Side-chain swaps in a minibinder designed against RaiA

The target is RaiA, a bacterial ribosome-associated translation inhibitor. The site comprises its N-terminal strand, the following loop, and neighboring sheet and helix surfaces.

Target sequence: MECTVTGRHMEISGELRRLVDRRLLPLERLLGDALVSADMVMATKHHRCVSELVVHARGDHRLHGLAEGSNWQAAVGAAVEKVMHQAQTLKGKWHGRRRDAAPSPRLAGTDDADTSADQGPGRE

Starting 67-residue binder: SRRVYINYPFFRRMLRLIRSGRFGEVADAAMRRRFRIYKRAVRRNPWLRRMLKRDFGDDLDQFLRYP

The predicted pose of the binder on its target:
């Protein structure tokens, strides 16, 4: 599975590339073949290092980490760590260690999804 | 698992050569290798494709059509 790292308005090479490689490796090992895709975007914004990591895992699960820091070690590390925590929770669910079997309510669009049915049946 | 690095400044230079018709004449082996790698990555990754389309517009479409 390919992992994509994008440098917006910057180049990612040399030691920065090695840093990103080292920080992503544990995540890739944790998820293994469940890793569908991983996409990191790195940008600077007013002297701050910003890193965003989006991971798609088997079963349509999306993990997300966004972090800022004064250097790339902090920004990349924090973004990956947020995703690592989510990945560990997800693995717990796959091994039957999740909290309960009842489906969590998902408020996927309240009345907006059903807006076409505003007519009441048979009133004056 | 293999990581693909996409550097906007390098990609922008590649797109400029394609748009000007000079890619075939000017691109060296390293740029041609990255062209193939980037094209494969964009084709396999809808999230990446949407981000690049937002940032590069029609130049991305021309890149994808370029043989």
């Amino acid at each position: 599975m390919e992992c994509t790292v994008t440098g917006r308005h910057m180049e990612i090479s040399g030691e920065l590339r090695r840093l990103v490689d080292r920080r992503l490796l544990p995540l890739e090992r944790l998820l293994g073949d469940a890793l569908v895709s991983a996409d990191m975007v790195m940008a600077t914004k007013h002297h701050r290092c910003v890193s965003e990591l989006v991971v798609h895992a088997r079963g349509d699960h999306r993990l997300h980490g966004l972090a800022e820091g004064s250097n790339w070690q902090a920004a990349v590390g924090a973004a990956v760590e947020k995703v690592m925590h989510q990945a560990q929770t997800l693995k717990g669910k796959w091994h039957g260690r999740r909290r309960d079997a009842a489906p969590s309510p998902r408020l996927a669009g309240t009345d907006d999804a059903d807006t076409s049915a505003d007519q009441g049946p048979g009133r004056e | 698992s293999r990581r693909v690095y996409i550097n906007y400044p390098f990609f922008r230079r590649m797109l400029r050569l394609i748009r000007s018709g000079r890619f075939g004449e000017v691109a060296d082996a390293a740029m041609r290798r990255r062209f193939r790698i980037y094209k494969r990555a964009v084709r396999r990754n809808p999230w990446l494709r949407r981000m690049l389309k937002r940032d590069f517009g029609d130049d991305l479409d021309q890149f994808l059509r370029y043989p």

All structures and binding outcomes are computational estimates, and none has been measured. Each variant is built on the best design so far, called the template, and compared with it. Residues belong to the binder unless marked as the target's.

Met51Thr with Arg54Tyr is predicted to be neutral for affinity. In the fourth helix, Thr51 rests against target Arg8 instead of target Thr6 and Val41, while Tyr54 removes a positive charge beside that arginine. Lost packing and relieved repulsion may cancel, and the template is unchanged.

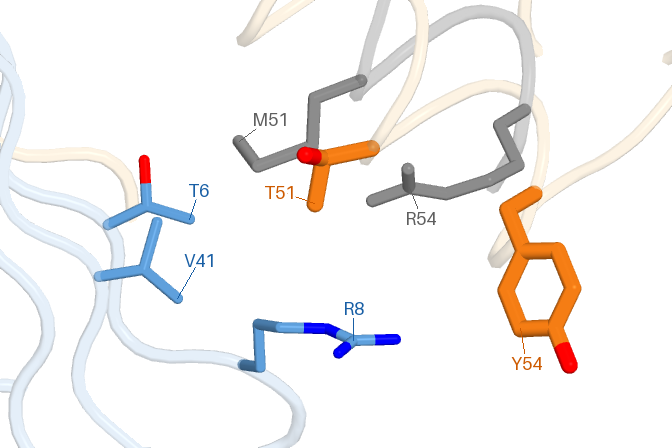
Met51Thr and Arg54Tyr near target Thr6, Arg8 and Val41, with old side chains gray, new ones orange and target residues blue. In every panel, a dashed line is a polar contact in that particular model; the description keeps to bonds found in a majority of the models.

In models of the complex, the Leu60Val and Gln62Arg variant binds more favorably and becomes the template. Neither fifth-helix position holds a lasting contact with the target before or after, and Leu48 leaves target Thr4, so the contacts do not explain the gain.

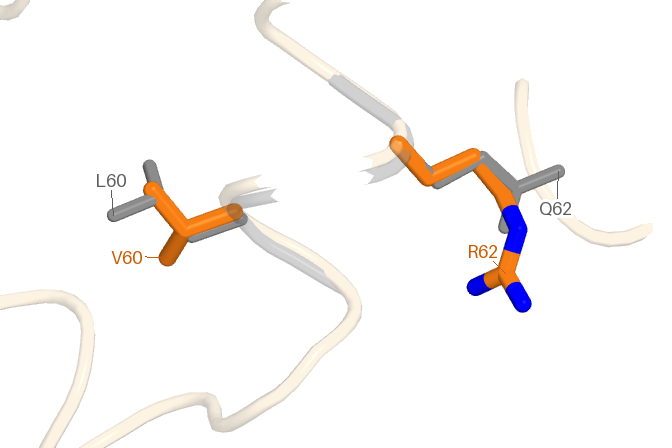
Leu60Val and Gln62Arg, with the old binder laid onto the new pose.

Tyr5Lys with Asn7Ser, as modeled, greatly impairs binding. In the template's strand, Tyr5 lies against target Val5, Ile12 and Arg17 and hydrogen-bonds to target Asp21, while Asn7 bonds to target Glu11 and the backbone of target Ile12. The variant cannot be placed reliably, plausibly because lysine and the shorter serine cannot reproduce this fit.

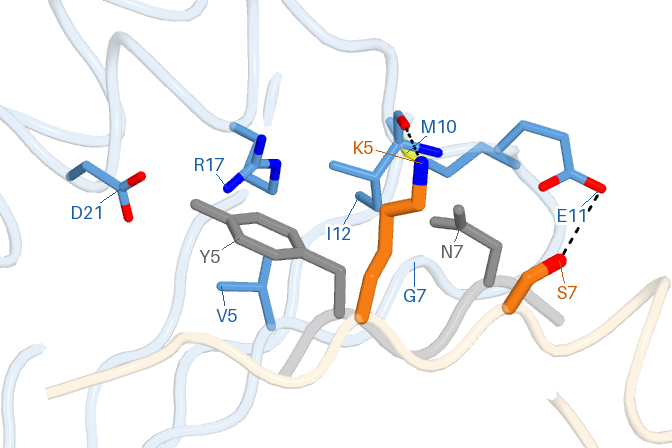
Tyr5Lys and Asn7Ser near target Val5, Glu11, Ile12, Arg17 and Asp21.

Against the template, Ile6Leu with Arg44His ranks lower for predicted binding. Leu6 keeps the backbone hydrogen bonds to target Val5 and Gly7 but loses packing against target Thr6, and His44 gives up a glancing contact with target Glu2. Either swap could be responsible.

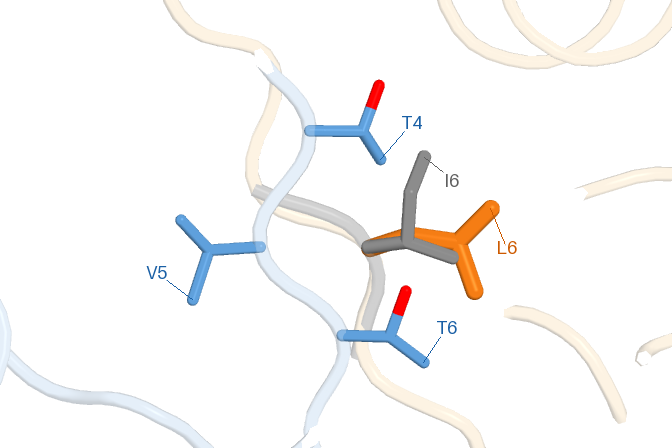
Ile6Leu beside target Thr4, Val5 and Thr6.

The pair Phe11Leu and Arg32Lys outperforms the template in prediction and is carried forward. These positions, in the first and third helices, have no persistent target contact in either design. An effect on the binder's own fold is possible, but the interface offers no explanation.

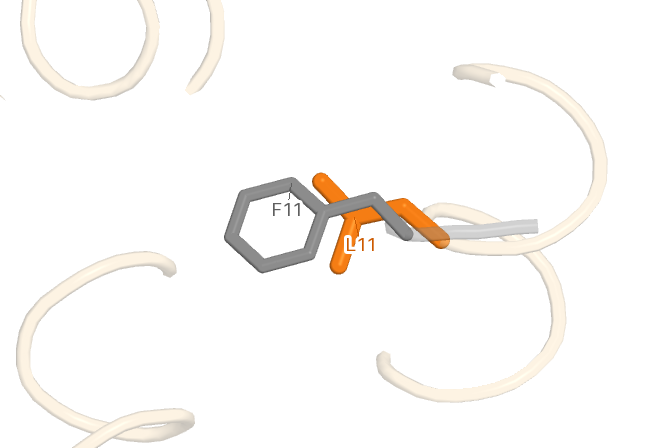
Phe11Leu, with no target residue near enough to draw.

The affinity computed for Arg3Pro with Asp55Pro falls far below the template's. Arg3 had formed salt bridges with target Asp21 and Glu28, and Asp55 with target Arg8, whereas the variant has no dependable bound arrangement. Proline removes both charges and may also distort the approach to the strand and the fourth helix.

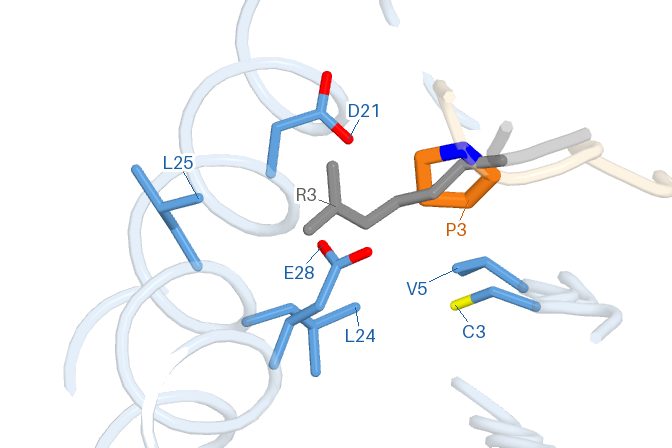
Arg3Pro near target Cys3, Asp21, Leu24 and Glu28.

Ile6Leu with Arg44Gln is expected to leave affinity about the same, and the template stays. Leu6 retains the backbone pairing and shifts its packing from target Thr6 to Thr4, while Gln44 loses the salt bridge that Arg44 now makes with target Glu2. Leucine therefore seems tolerable in this setting, and that bridge dispensable.

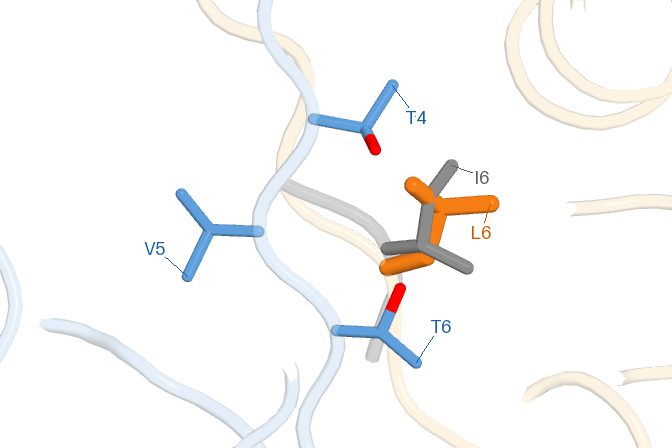
Ile6Leu beside target Thr4, Val5 and Thr6.

In the modeled complex, Leu11Phe with Trp47Tyr binds far less favorably than the template. Tyr47, in the fourth helix, stays against target Asp39 but exchanges target Val41 for Val54. Phe11 restores the starting residue away from the interface, so the loss cannot be assigned to the smaller ring at position 47 alone.

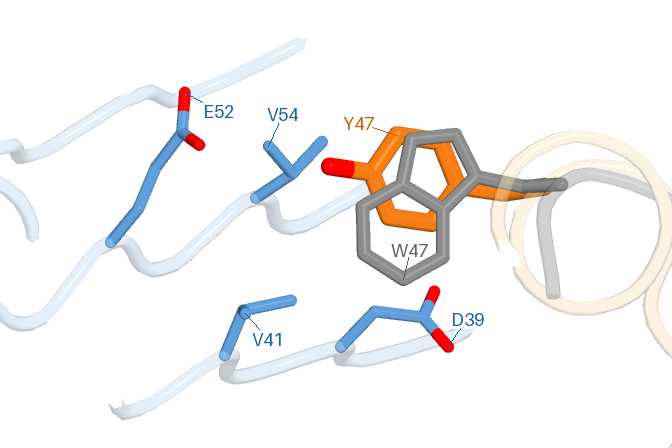
Trp47Tyr near target Asp39, Val41, Glu52 and Val54.

Trp47Arg, modeled alone, appears to enhance binding greatly and enters the template. Tryptophan had rested on target Asp39 and Val41, whereas arginine forms salt bridges with target Asp39 and Glu52 and lies against target Val54. A long, positive side chain probably suits this patch because it can cover nonpolar surface while pairing with both acids.

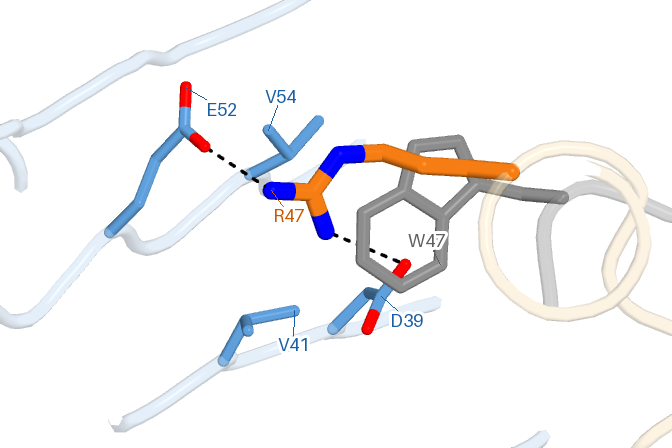
Trp47Arg near target Asp39, Val41, Glu52 and Val54.

Compared with this template, Ile6Trp with Met51Gln ranks far lower for predicted binding. Trp6 preserves the backbone pairing and touches target Thr4 and Thr6, but Gln51 only grazes target Thr6 and Val41, where methionine had packed. Arg47 and Leu48 also lose packing, suggesting that added bulk, added polarity or both unsettle the fourth helix.

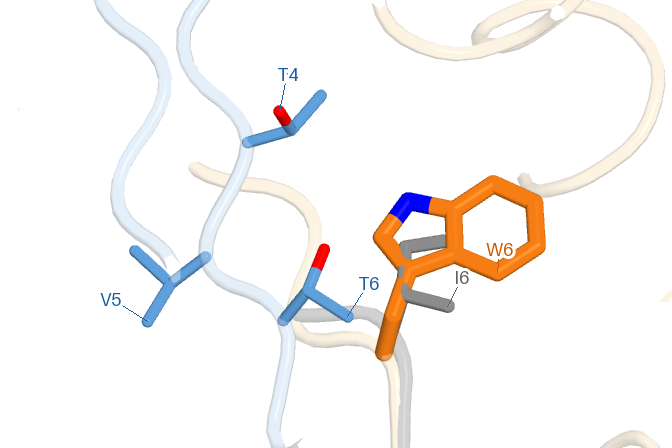
Ile6Trp beside target Thr4, Val5 and Thr6.

The single swap Ile6Val roughly matches the template in prediction and is not adopted. Valine keeps the backbone bonds to target Val5 and Gly7 and the contact with target Thr6. Both residues are beta-branched and suit strands, so isoleucine's extra carbon seems to add little.

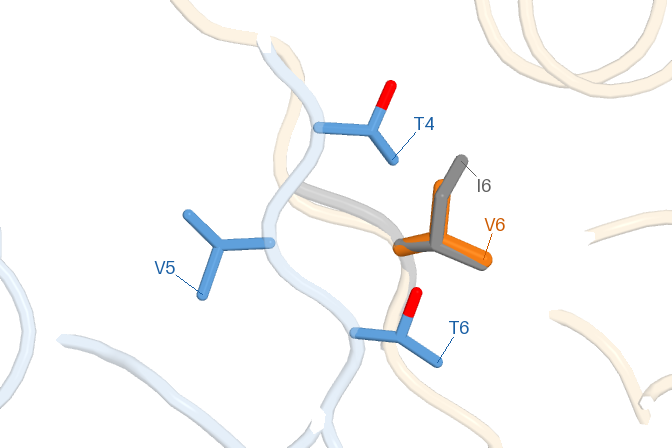
Ile6Val beside target Thr4, Val5 and Thr6.

The predicted affinity of Asn45Asp with Asp55Asn trails the template's by a wide margin. Loop residue 45 had hydrogen-bonded to target Asp39 and now sets a negative charge beside it, and Arg47 loses its bridge to the same acid. Asn55 reduces the salt bridge with target Arg8 to a hydrogen bond. Both swaps plausibly worsen the charge match.

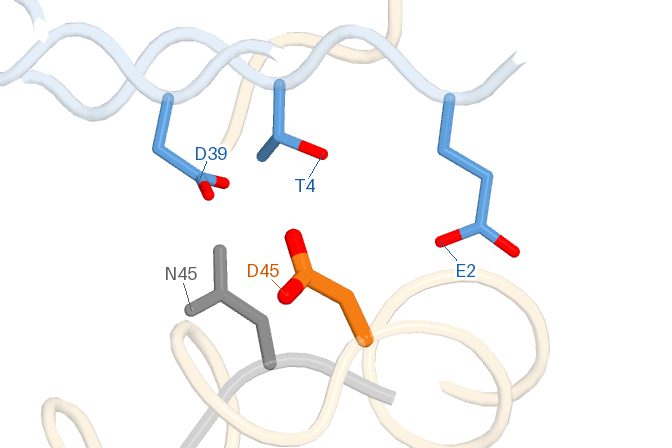
Asn45Asp near target Glu2, Thr4 and Asp39.

Met51Leu with Arg54Glu is computed to be neutral for affinity, leaving the template in place. Glu54 turns a like-charge approach to target Arg8 into a salt bridge, while Leu51 keeps contact with target Arg8 and Val41 but loses target Thr6. The two effects may offset each other.

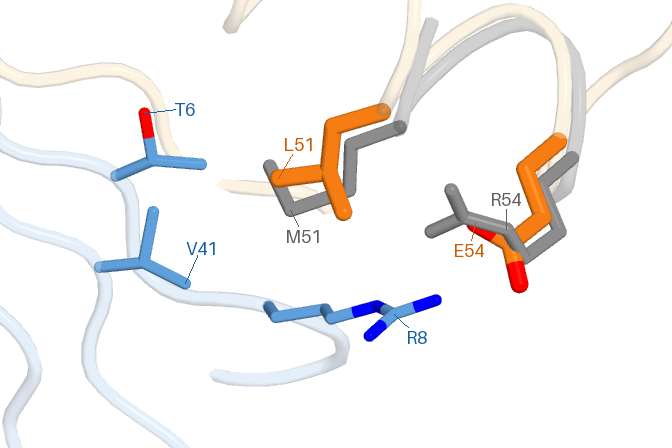
Met51Leu and Arg54Glu near target Thr6, Arg8 and Val41.

In the calculated complex, Val4Arg with Pro9Phe binds much less favorably. Arg4 retains the strand pairing and gains a salt bridge to target Glu2, and Phe9 reaches target Glu11 as well as Met10. However, Tyr5 loses target Val20, and Asn7 loses its bond to the backbone of target Ile12. The new contacts may come at the expense of how the strand sits.

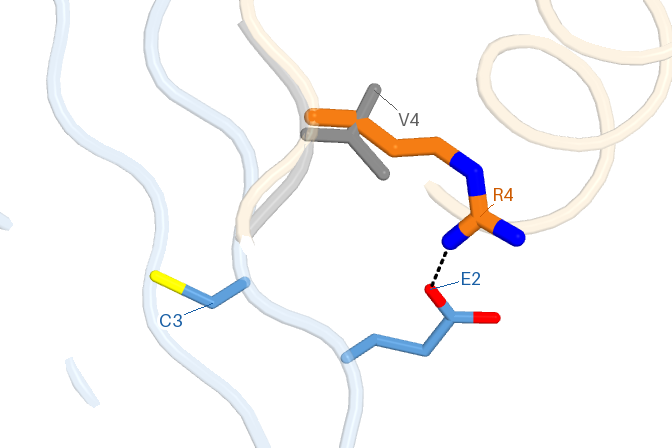
Val4Arg beside target Glu2 and Cys3.

Modeling Arg3Tyr with Asp55Lys suggests severely impaired binding. Tyr3 packs against target Cys3, Val5 and Leu24 and hydrogen-bonds to target Glu28, but forfeits arginine's salt bridges. Lys55 loses the bridge to target Arg8 and only brushes target His9. This charge reversal is a likely contributor, although it is not tested alone.

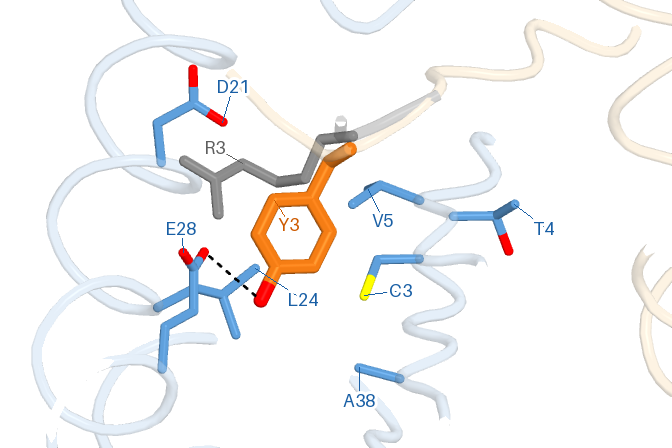
Arg3Tyr near target Cys3, Val5, Asp21, Leu24 and Glu28.

Relative to the template, Arg2Asn with Tyr8Arg ranks far lower for predicted binding, and its placement on the target is uncertain. Arg2 had scarcely reached target Cys3, whereas Tyr8, at the start of the first helix, had lain along target Thr6 through His9. Replacing that ring with a positive charge near target Arg8 seems the likelier cause.

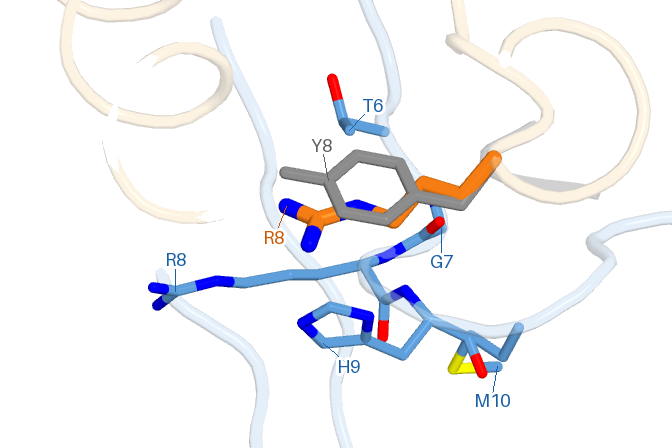
Tyr8Arg laid onto the earlier pose, beside target Thr6 through Met10.

The pair Arg3Ile and Arg54Glu is predicted to outperform the template and is carried forward. Ile3 gives up the salt bridges to target Asp21 and Glu28 and settles against target Cys3, Val5 and Leu24, a nonpolar patch that should suit it. Glu54 again bridges to target Arg8. Since Glu54 gave no net gain alongside Leu51, the credit cannot be divided with confidence.

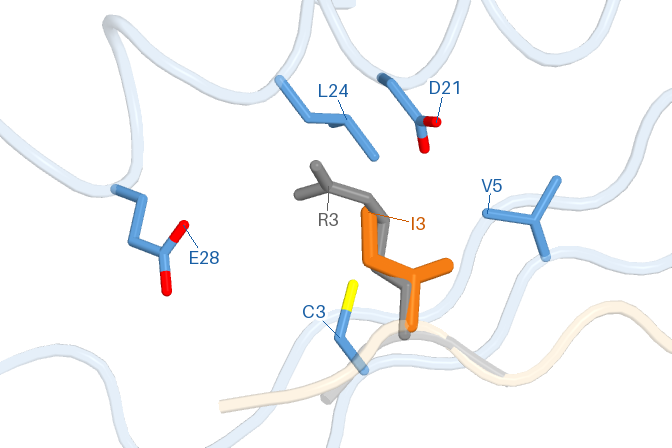
Arg3Ile near target Cys3, Val5, Asp21, Leu24 and Glu28.

The affinity expected from Arg2Trp with Asn7Trp lies far below the template's. Arg2 had made only marginal contact, but Asn7 had fitted against target Glu11 and Ile12 and bonded to the latter's backbone. No reliable complex emerges, perhaps because tryptophan is too large for this end of the strand.

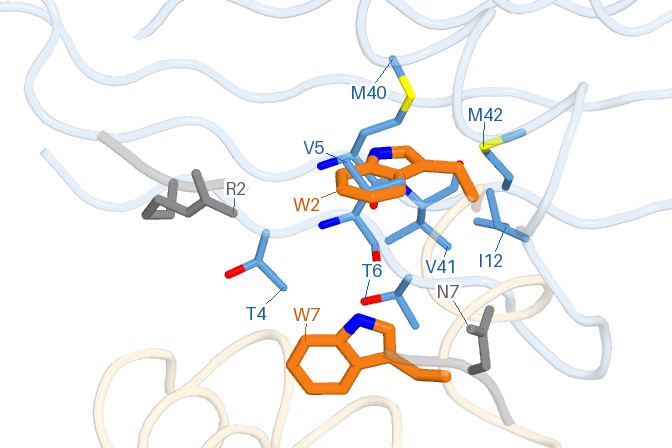
Asn7Trp and Arg2Trp laid onto the earlier pose, with target Thr4 through Thr6 and Met40 through Met42.

Tyr5Val with Glu54Gln reduces predicted affinity. Val5 still touches target Ile12 and Arg17, but loses packing with target Val5 and Val20 and the hydrogen bonds to target Asp21 and the backbone of target Arg17. Gln54 holds target Arg8 by a hydrogen bond in place of a salt bridge. Both losses may contribute.

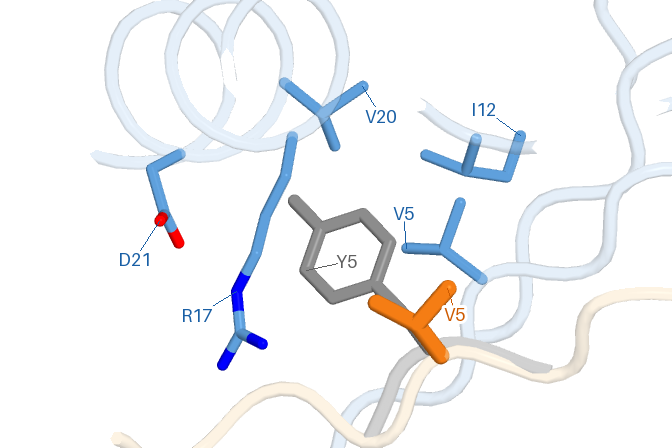
Tyr5Val near target Val5, Ile12, Arg17, Val20 and Asp21.

The best design overall carries Arg3Ile, Phe11Leu, Arg32Lys, Trp47Arg, Arg54Glu, Leu60Val and Gln62Arg. Its predicted binding is far better than that of the starting binder, and its interface is modeled with confidence.

Final sequence: SRIVYINYPFLRRMLRLIRSGRFGEVADAAMKRRFRIYKRAVRRNPRLRRMLKEDFGDDVDRFLRYP

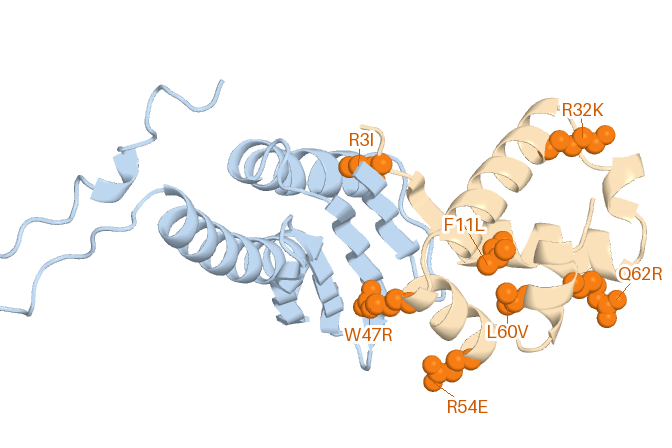
The final complex, with the target pale blue, the binder pale orange and side chains that differ from the start as orange spheres.

The predictions favor a binder whose residues 4, 6 and 8 pair through their backbones with target Cys3, Val5 and Gly7. Along this segment, they favor isoleucine at position 3 against the patch around target Leu24, tyrosine at 5 reaching target Asp21, isoleucine or valine at 6, asparagine at 7 and tyrosine at 8 along the target loop. In and beside the fourth helix, they favor neutral asparagine at 45, a nonpolar side chain at 51, and acids at 54 and 55 facing target Arg8. Arginine at 47, pairing with target Asp39 and Glu52, is the only gain traced to a single swap.

The warnings come from paired swaps and are less certain. The predictions disfavor tryptophan at 6 or 7, loss of either interface tyrosine, an acid beside target Asp39, loss of the negative charge at 55, prolines at 3 and 55, and replacing Val4 and Pro9 together with larger residues.